# Reading a nanobody interface on a bacterial Fido protein

The starting design is a 118-residue nanobody, modelled against a bacterial Fido domain-containing protein.

Target sequence: MTWYPDINDLKSYFLILKTRYPDLEKEHLIGDKEQELEGIIDNLQYGLPMEQLDFWLKTVRFLRDLISSHPYTEGNHRLAYISTQIFLRKNGYLLELPEEEAEKFTRLVGDKLAEGNIIRNFKLIAKWLKSKCKK

Starting design: QVKLEESGGGLVQAGGSLRLSCAASGRTIDDYNMGWFRQTPGKERELVAAISDDGSITHYADSVKGRFTISRDNAKSTVYLQMNSLKPEDTAVYYCAAKDVKKPSFYWGPGTQVTVSS

This is the structural model for those sequences.
Amino acid sequence: MTWYPDINDLKSYFLILKTRYPDLEKEHLIGDKEQELEGIIDNLQYGLPMEQLDFWLKTVRFLRDLISSHPYTEGNHRLAYISTQIFLRKNGYLLELPEEEAEKFTRLVGDKLAEGNIIRNFKLIAKWLKSKCKK
Amino acid sequence: QVKLEESGGGLVQAGGSLRLSCAASGRTIDDYNMGWFRQTPGKERELVAAISDDGSITHYADSVKGRFTISRDNAKSTVYLQMNSLKPEDTAVYYCAAKDVKKPSFYWGPGTQVTVSS
Repeated sequence: MTWYPDINDLKSYFLILKTRYPDLEKEHLIGDKEQELEGIIDNLQYGLPMEQLDFWLKTVRFLRDLISSHPYTEGNHRLAYISTQIFLRKNGYLLELPEEEAEKFTRLVGDKLAEGNIIRNFKLIAKWLKSKCKK
Repeated sequence: QVKLEESGGGLVQAGGSLRLSCAASGRTIDDYNMGWFRQTPGKERELVAAISDDGSITHYADSVKGRFTISRDNAKSTVYLQMNSLKPEDTAVYYCAAKDVKKPSFYWGPGTQVTVSS
């Protein structure tokens, strides 16, 4: 069975980020974005089949959706990475990137999976992500 | 922001038919891919059928192909599931779902019970 986060998990991850990163101390969830966070979680677990996604494609979409939704006033790339890292860990995969490489990766995901024809980029990033994870 | 409500569930004999409806309020469904899921106690929800925002693409679970038909009427903000040749194995709570095609927004209805007796 695949483990999936709930919205309280994501909120707790941002609280962790606030303790790590002083620049996030005053940042907060944007008021009308809570429903979008719930939607991101439901997309991760269920999705609709027009977007038939395996575990790795689901993982990359989860990461992209957090970046693009921009649910917090700042720190969304770091939230996207930590949330993805924990999702992978809870499902038996260890993702360990140096902090600077994690930032570059989330920026790449945001850039390459922006609006437009992105299906090939999705598959390439998912394959790369799988190759970076250990069991 | 989108509120979904299913109707049309109930008790039906095996071999019978039911038509489920899912009415949306708050926003039109023009920008949403729509789906029907079902769930039995102790199991995860499973996809039954899905339809794209413009209706051009449909998908069905293998277990319902040829028996169930999903359709949409965007003018009425309503999605339908025509269920024919019902089997006891189709007994479940049926949920309507809406996925925004551009945003990570995903919405569920509260569900409607379908019970197929032998």

Every structure and effect described here is a structural model's prediction and has not been verified by experiment. Positions are counted straight along each chain, with no antibody numbering scheme.

The binder's CDR3 loop lies along a target helix, touching Q35, G39, I40, D42 and N43, and reaches target D65. Its framework residues F37, R45 and W108 gather around target Y46, with W108 also hydrogen-bonding to target D42. Just beyond, the target's hydrophobic L48, P49 and M50 meet the binder's framework and all three CDRs.

Each variant is built on the best design so far, called the template, and compared with it. All edits are to the binder.

## CDR3 and the target helix

How would you classify K99Q, in CDR3: enhancing, neutral or detrimental?

Result: Enhancing, by prediction. K99 rests against target N43 and L48. Glutamine keeps the L48 contact and hydrogen-bonds to N43. A neutral amide probably suits this spot because it can pair with asparagine without placing a charge beside leucine. K99Q enters the template.

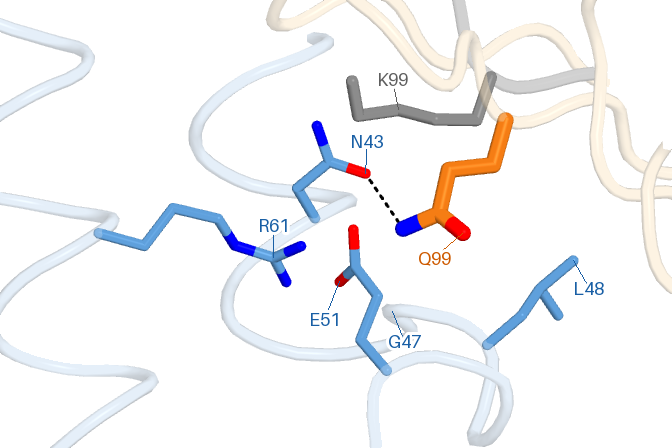
K99Q near target N43, L48 and E51, with the old side chain gray, the new one orange and target residues blue. These views use one predicted model apiece and draw its polar contacts as dashes; the text goes by what most predictions agree on, which may be fewer bonds.

On a budget that covers only improved binders, does P104K with Y107M qualify?

Result: It doesn't; predicted binding goes down. K104 keeps the proline's contact with target D65 and adds hydrogen bonds to N43 and S68, but loses I40. M107 lets go of target Q35. The new bonds may not repay the loss of proline's rigidity and tyrosine's broad surface, though the two edits cannot be separated. Both are dropped.

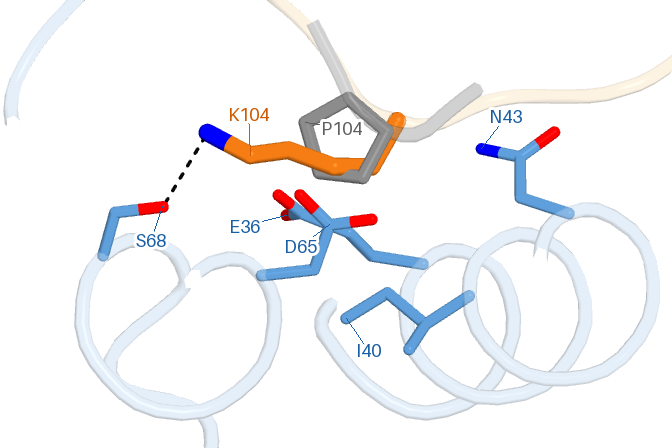
P104K among target E36, I40, N43, D65 and S68.

With S105G in CDR3, would the binder hold the target more firmly?

Result: Yes, more firmly in the model. S105 only grazes target N43, and glycine makes no lasting contact, so contacts don't explain the gain. Glycine may allow a backbone shape that seats its neighbors better. The template takes S105G.

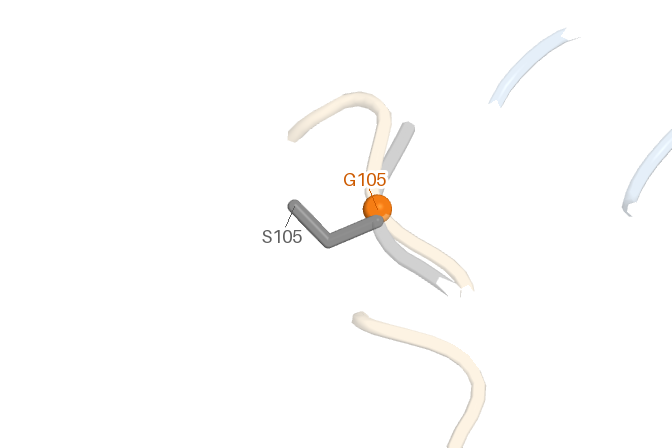
S105G, with no target residue close enough to draw.

What does F106L, the next position along, do to binding?

Result: It weakens predicted binding. F106 lies against target G39, D42, N43 and Y46. Leucine still touches the last three, and its backbone hydrogen-bonds to that of G39. In this loop, the bond may not make up for losing the larger ring. The template is unchanged.

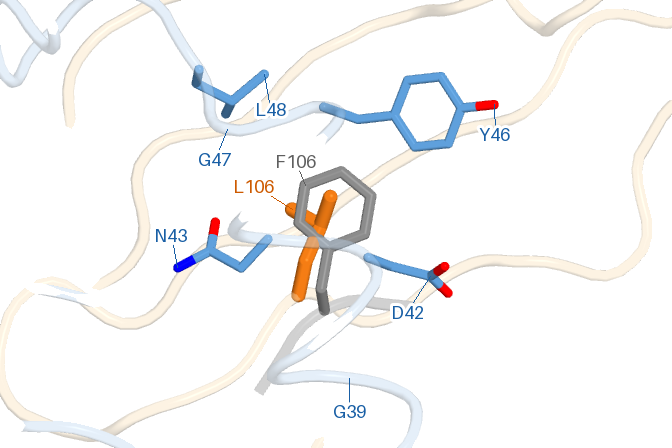
F106L beside target G39, D42, N43 and Y46.

Is F106L bad news when paired with another CDR3 edit, D100G?

Result: No, the pair is predicted to be good news. L106 makes the same contacts as in the previous variant, and position 100 stays off the target. Binder Y107, however, now reaches target E36 and G39, while a hydrogen bond from binder E44 to target Q45 disappears.

Adding D100G turns the leucine variant from a loss into a gain, perhaps by freeing the loop or removing a negative charge near an acidic surface. D100G is not tested alone. Both edits are kept.

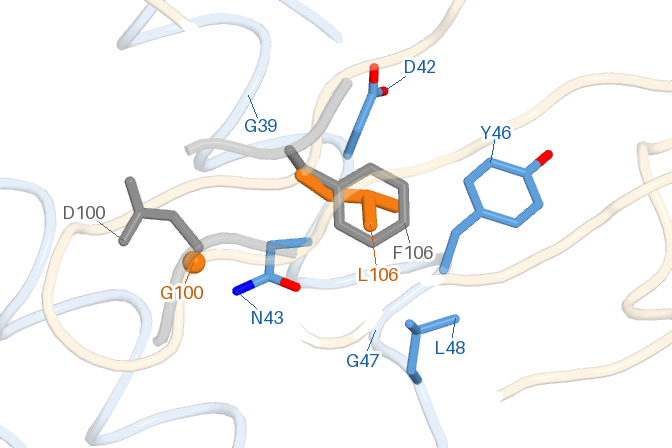
F106L and D100G, with target G39, D42, N43 and Y46.

Is K103H, also in CDR3, enhancing, neutral or detrimental?

Result: Neutral, as computed. Neither side chain holds on to the target. Contacts elsewhere with target Y46 and M50 slip without a clear cost. The template keeps K103.

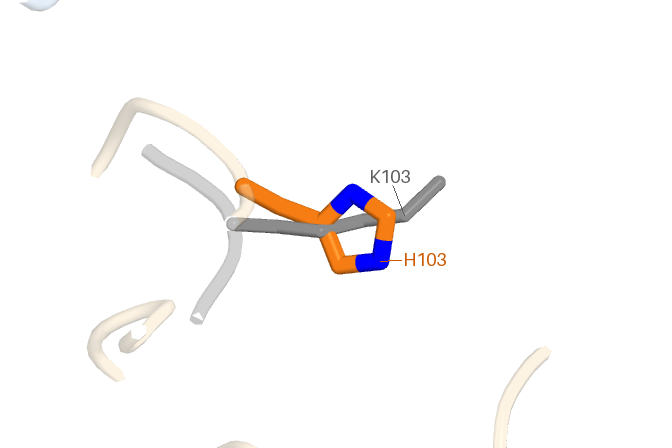
K103H, with no target residue within drawing range.

If only improvements get funded, does L106K with Y107G make the cut?

Result: It doesn't; predicted binding falls sharply. K106 hydrogen-bonds to target N43 and the backbone of Y46, but the backbone bond to G39 is gone. G107 abandons target Q35, E36 and G39, and the binder's hold on M50 loosens. Polar bonds seem a poor trade for this much close packing, though either edit could be responsible. Neither is kept.

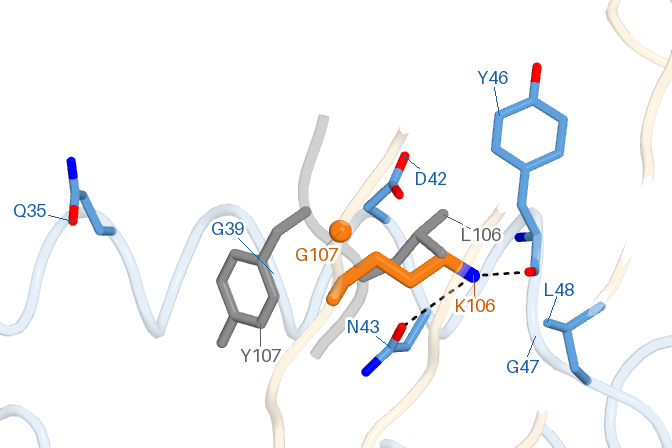
L106K and Y107G along target Q35, G39, D42, N43 and Y46.

## Around target M50

Would S52V, in CDR2, give a firmer hold?

Result: No, the modelled hold is far weaker. Both serine and valine touch target M50, but binder I57 now loses M50, A50 loses target L48, and Y107 loses target E36. Valine looks like a natural partner for methionine, yet its branched shape may crowd this spot and shift the binder. S52 stays.

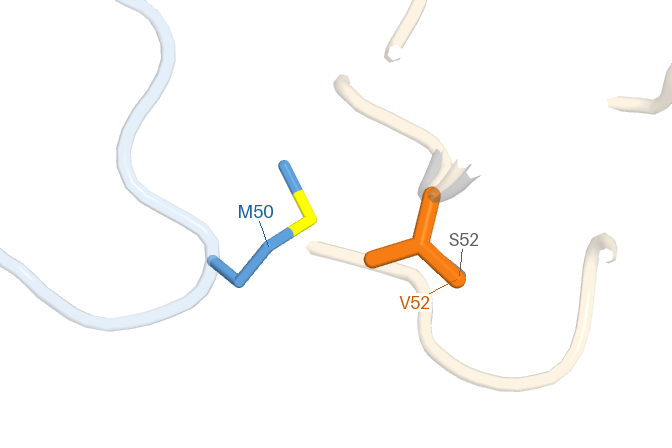
S52V beside target M50, with the old binder overlaid on the new pose.

What does the neighboring edit I51V do?

Result: Nothing notable; predicted binding holds steady. Both side chains only brush target M50, so trimming one carbon probably changes little. The template keeps I51.

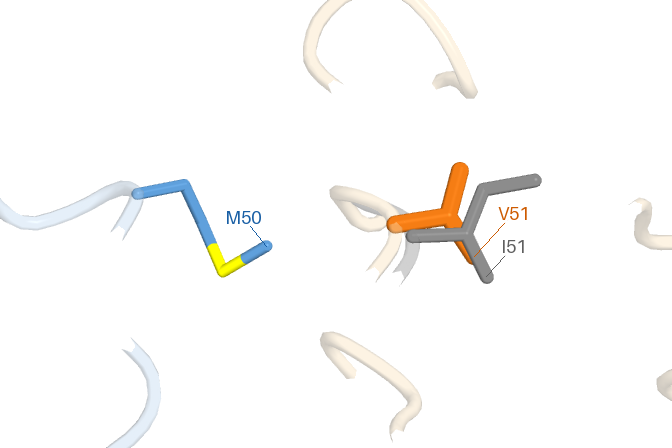
I51V near target M50.

Is N33V in CDR1, together with I57V in CDR2, bad news?

Result: Yes, very bad news in the prediction. Both positions still touch target M50, and V33 and binder L106 pick up target L48. Meanwhile binder A50 loses L48 and Y107 loses target G39. The added hydrophobic contact may displace a better arrangement, but neither edit is isolated. Both are discarded.

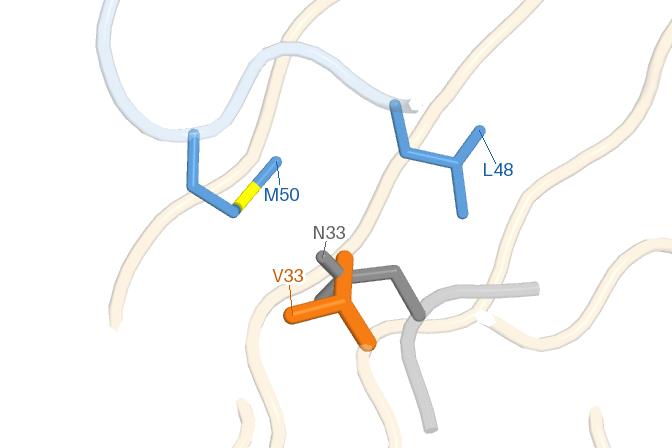
N33V beside target L48 and M50.

## CDR3 and CDR1 on either side of target L48

How would you classify G105S with L106F, which restores both starting residues?

Result: Strongly detrimental, by prediction. G105, which by now skims target G39, I40 and N43, gives way to a serine that skims only N43. F106 lacks the backbone bond to G39, and binder Y107 loses target E36 and G39. Since G100 is still present, it apparently cannot seat the loop on its own. The template keeps G105 and L106.

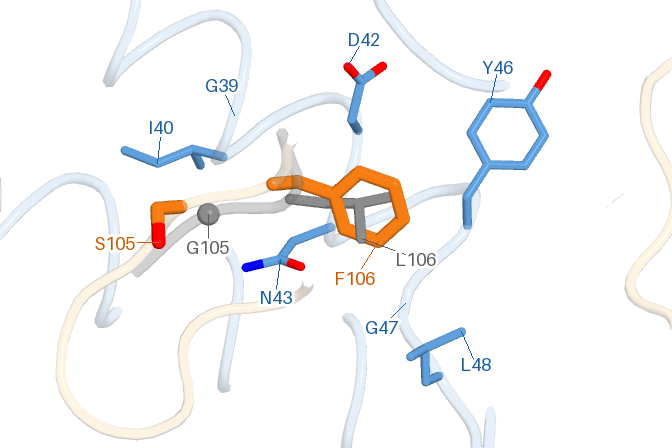
L106F and G105S against target G39, I40, D42, N43 and Y46.

Does N33I with Y107N earn a place in an improvements-only budget?

Result: It doesn't; computed binding drops steeply. I33 adds target L48 to its M50 contact, while N107 loses target Q35, E36 and G39. Binder Q99 trades its hydrogen bond to target N43 for one to the L48 backbone. Asparagine is probably too short to replace tyrosine, though I33 may share the blame. Neither edit is carried forward.

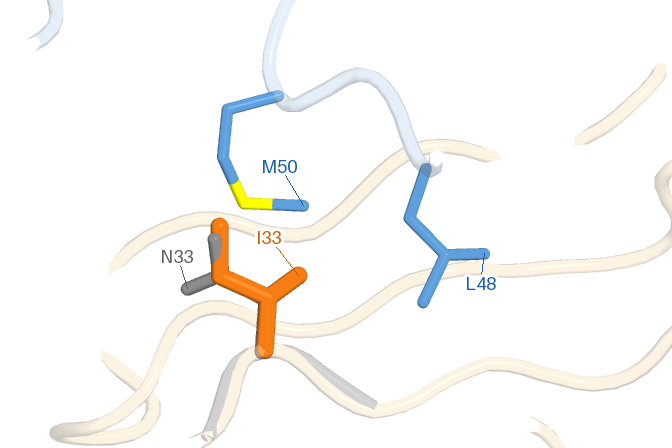
N33I near target L48 and M50, with the old binder overlaid on the new pose.

Would the binder grip more firmly with N33Y and I51K?

Result: No, it is expected to grip much less firmly. Y33 leaves target M50 for L48 and P49, while binder L47 and H59 both lose P49. K51 loses even isoleucine's faint touch on M50. The large ring may push other residues aside, and lysine may disturb a position that usually faces the nanobody's core. The template stands.

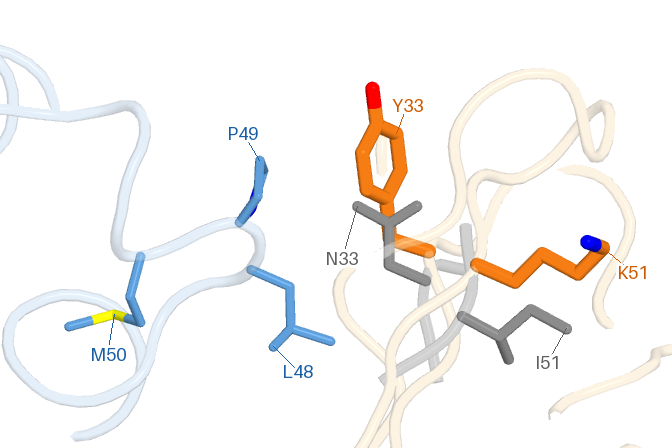
N33Y and I51K by target L48, P49 and M50.

What does N33D do by itself?

Result: It weakens modelled binding. Aspartate still touches target M50, and some contacts appear elsewhere, but binder A50 loses target L48 and Y107 loses target G39. With the shape almost unchanged, the likely problem is a negative charge beside a hydrophobic patch on an acidic site. N33 stays.

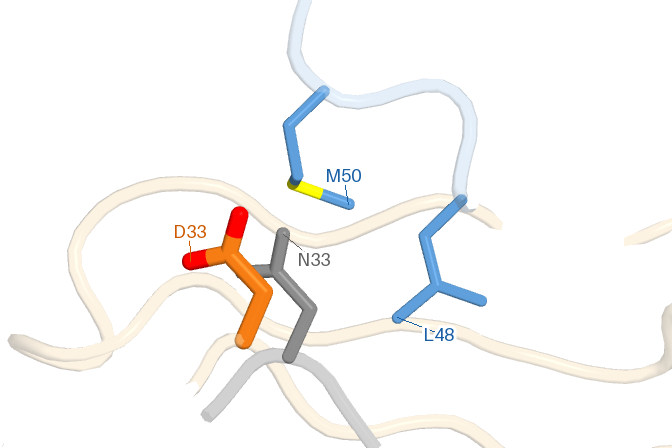
N33D next to target L48 and M50.

## The CDR2 and CDR3 loops

Is D53W in CDR2, combined with V101T in CDR3, bad news?

Result: No, the model says it is good news. Neither new residue makes lasting contact, and V101 only grazed target N117. Elsewhere, binder Q99 gains a hydrogen bond to target E51 and binder A50 reaches M50, while S52 loses target M50 and L106 loses target D42. The benefit looks indirect, perhaps through loop shape or reduced negative charge, and cannot be assigned to either edit. Both join the template.

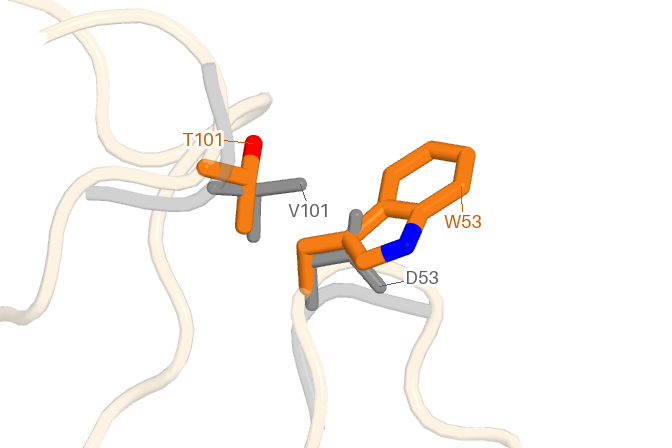
V101T and D53W, with no target residue near enough to show.

Is G105Y with Y107P enhancing, neutral or detrimental?

Result: Severely detrimental, as predicted. The model cannot place this binder reliably, so its new contacts are unknown. In the template, G105 lies close to the target helix and Y107 covers target Q35, E36 and G39. A bulky ring at 105 and a rigid proline at 107 could each spoil that fit. Both are rejected.

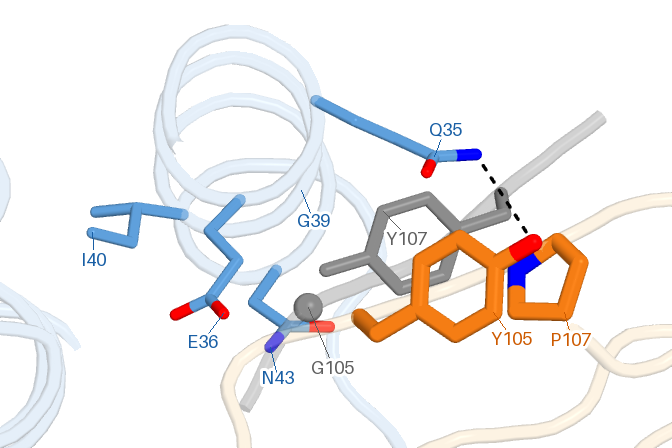
G105Y and Y107P with target Q35, E36, G39, I40 and N43.

## The whole interface

The best design carries D53W, K99Q, D100G, V101T, S105G and F106L. It is predicted to bind far better than the starting design, and its interface is modelled with confidence.

Final design: QVKLEESGGGLVQAGGSLRLSCAASGRTIDDYNMGWFRQTPGKERELVAAISWDGSITHYADSVKGRFTISRDNAKSTVYLQMNSLKPEDTAVYYCAAQGTKKPGLYWGPGTQVTVSS

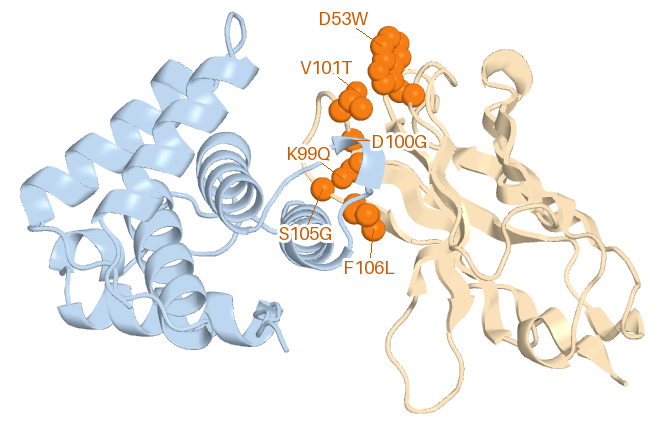
The final complex, with the target pale blue, the binder pale orange and side chains that differ from the start as orange spheres.

## What this target wants

Along the target helix, the predictions favor a closely fitted CDR3. Binder Q99 offers a neutral amide to target N43 and E51. L106 supplies a hydrophobic side chain for target Y46 and L48 and a backbone bond to G39, but it is favored only alongside G100, in a loop that also has G105. P104 and Y107 cover the helix from Q35 to I40. Every variant replacing Y107 fares worse, although each also carries another edit.

Around target L48, P49 and M50, the predictions favor small, uncharged polar residues at binder positions 33 and 52, beside the hydrophobic L47, A50 and I57. Framework residues F37, R45 and W108 surround target Y46 but are never varied.

The predictions argue against a negative charge at binder position 33, valine at 52, and giving up close packing for extra hydrogen bonds. Larger or more hydrophobic residues at 33 also look risky, though they are tried only in pairs. Positions with little or no target contact still deserve attention, since several of the predicted gains involve them.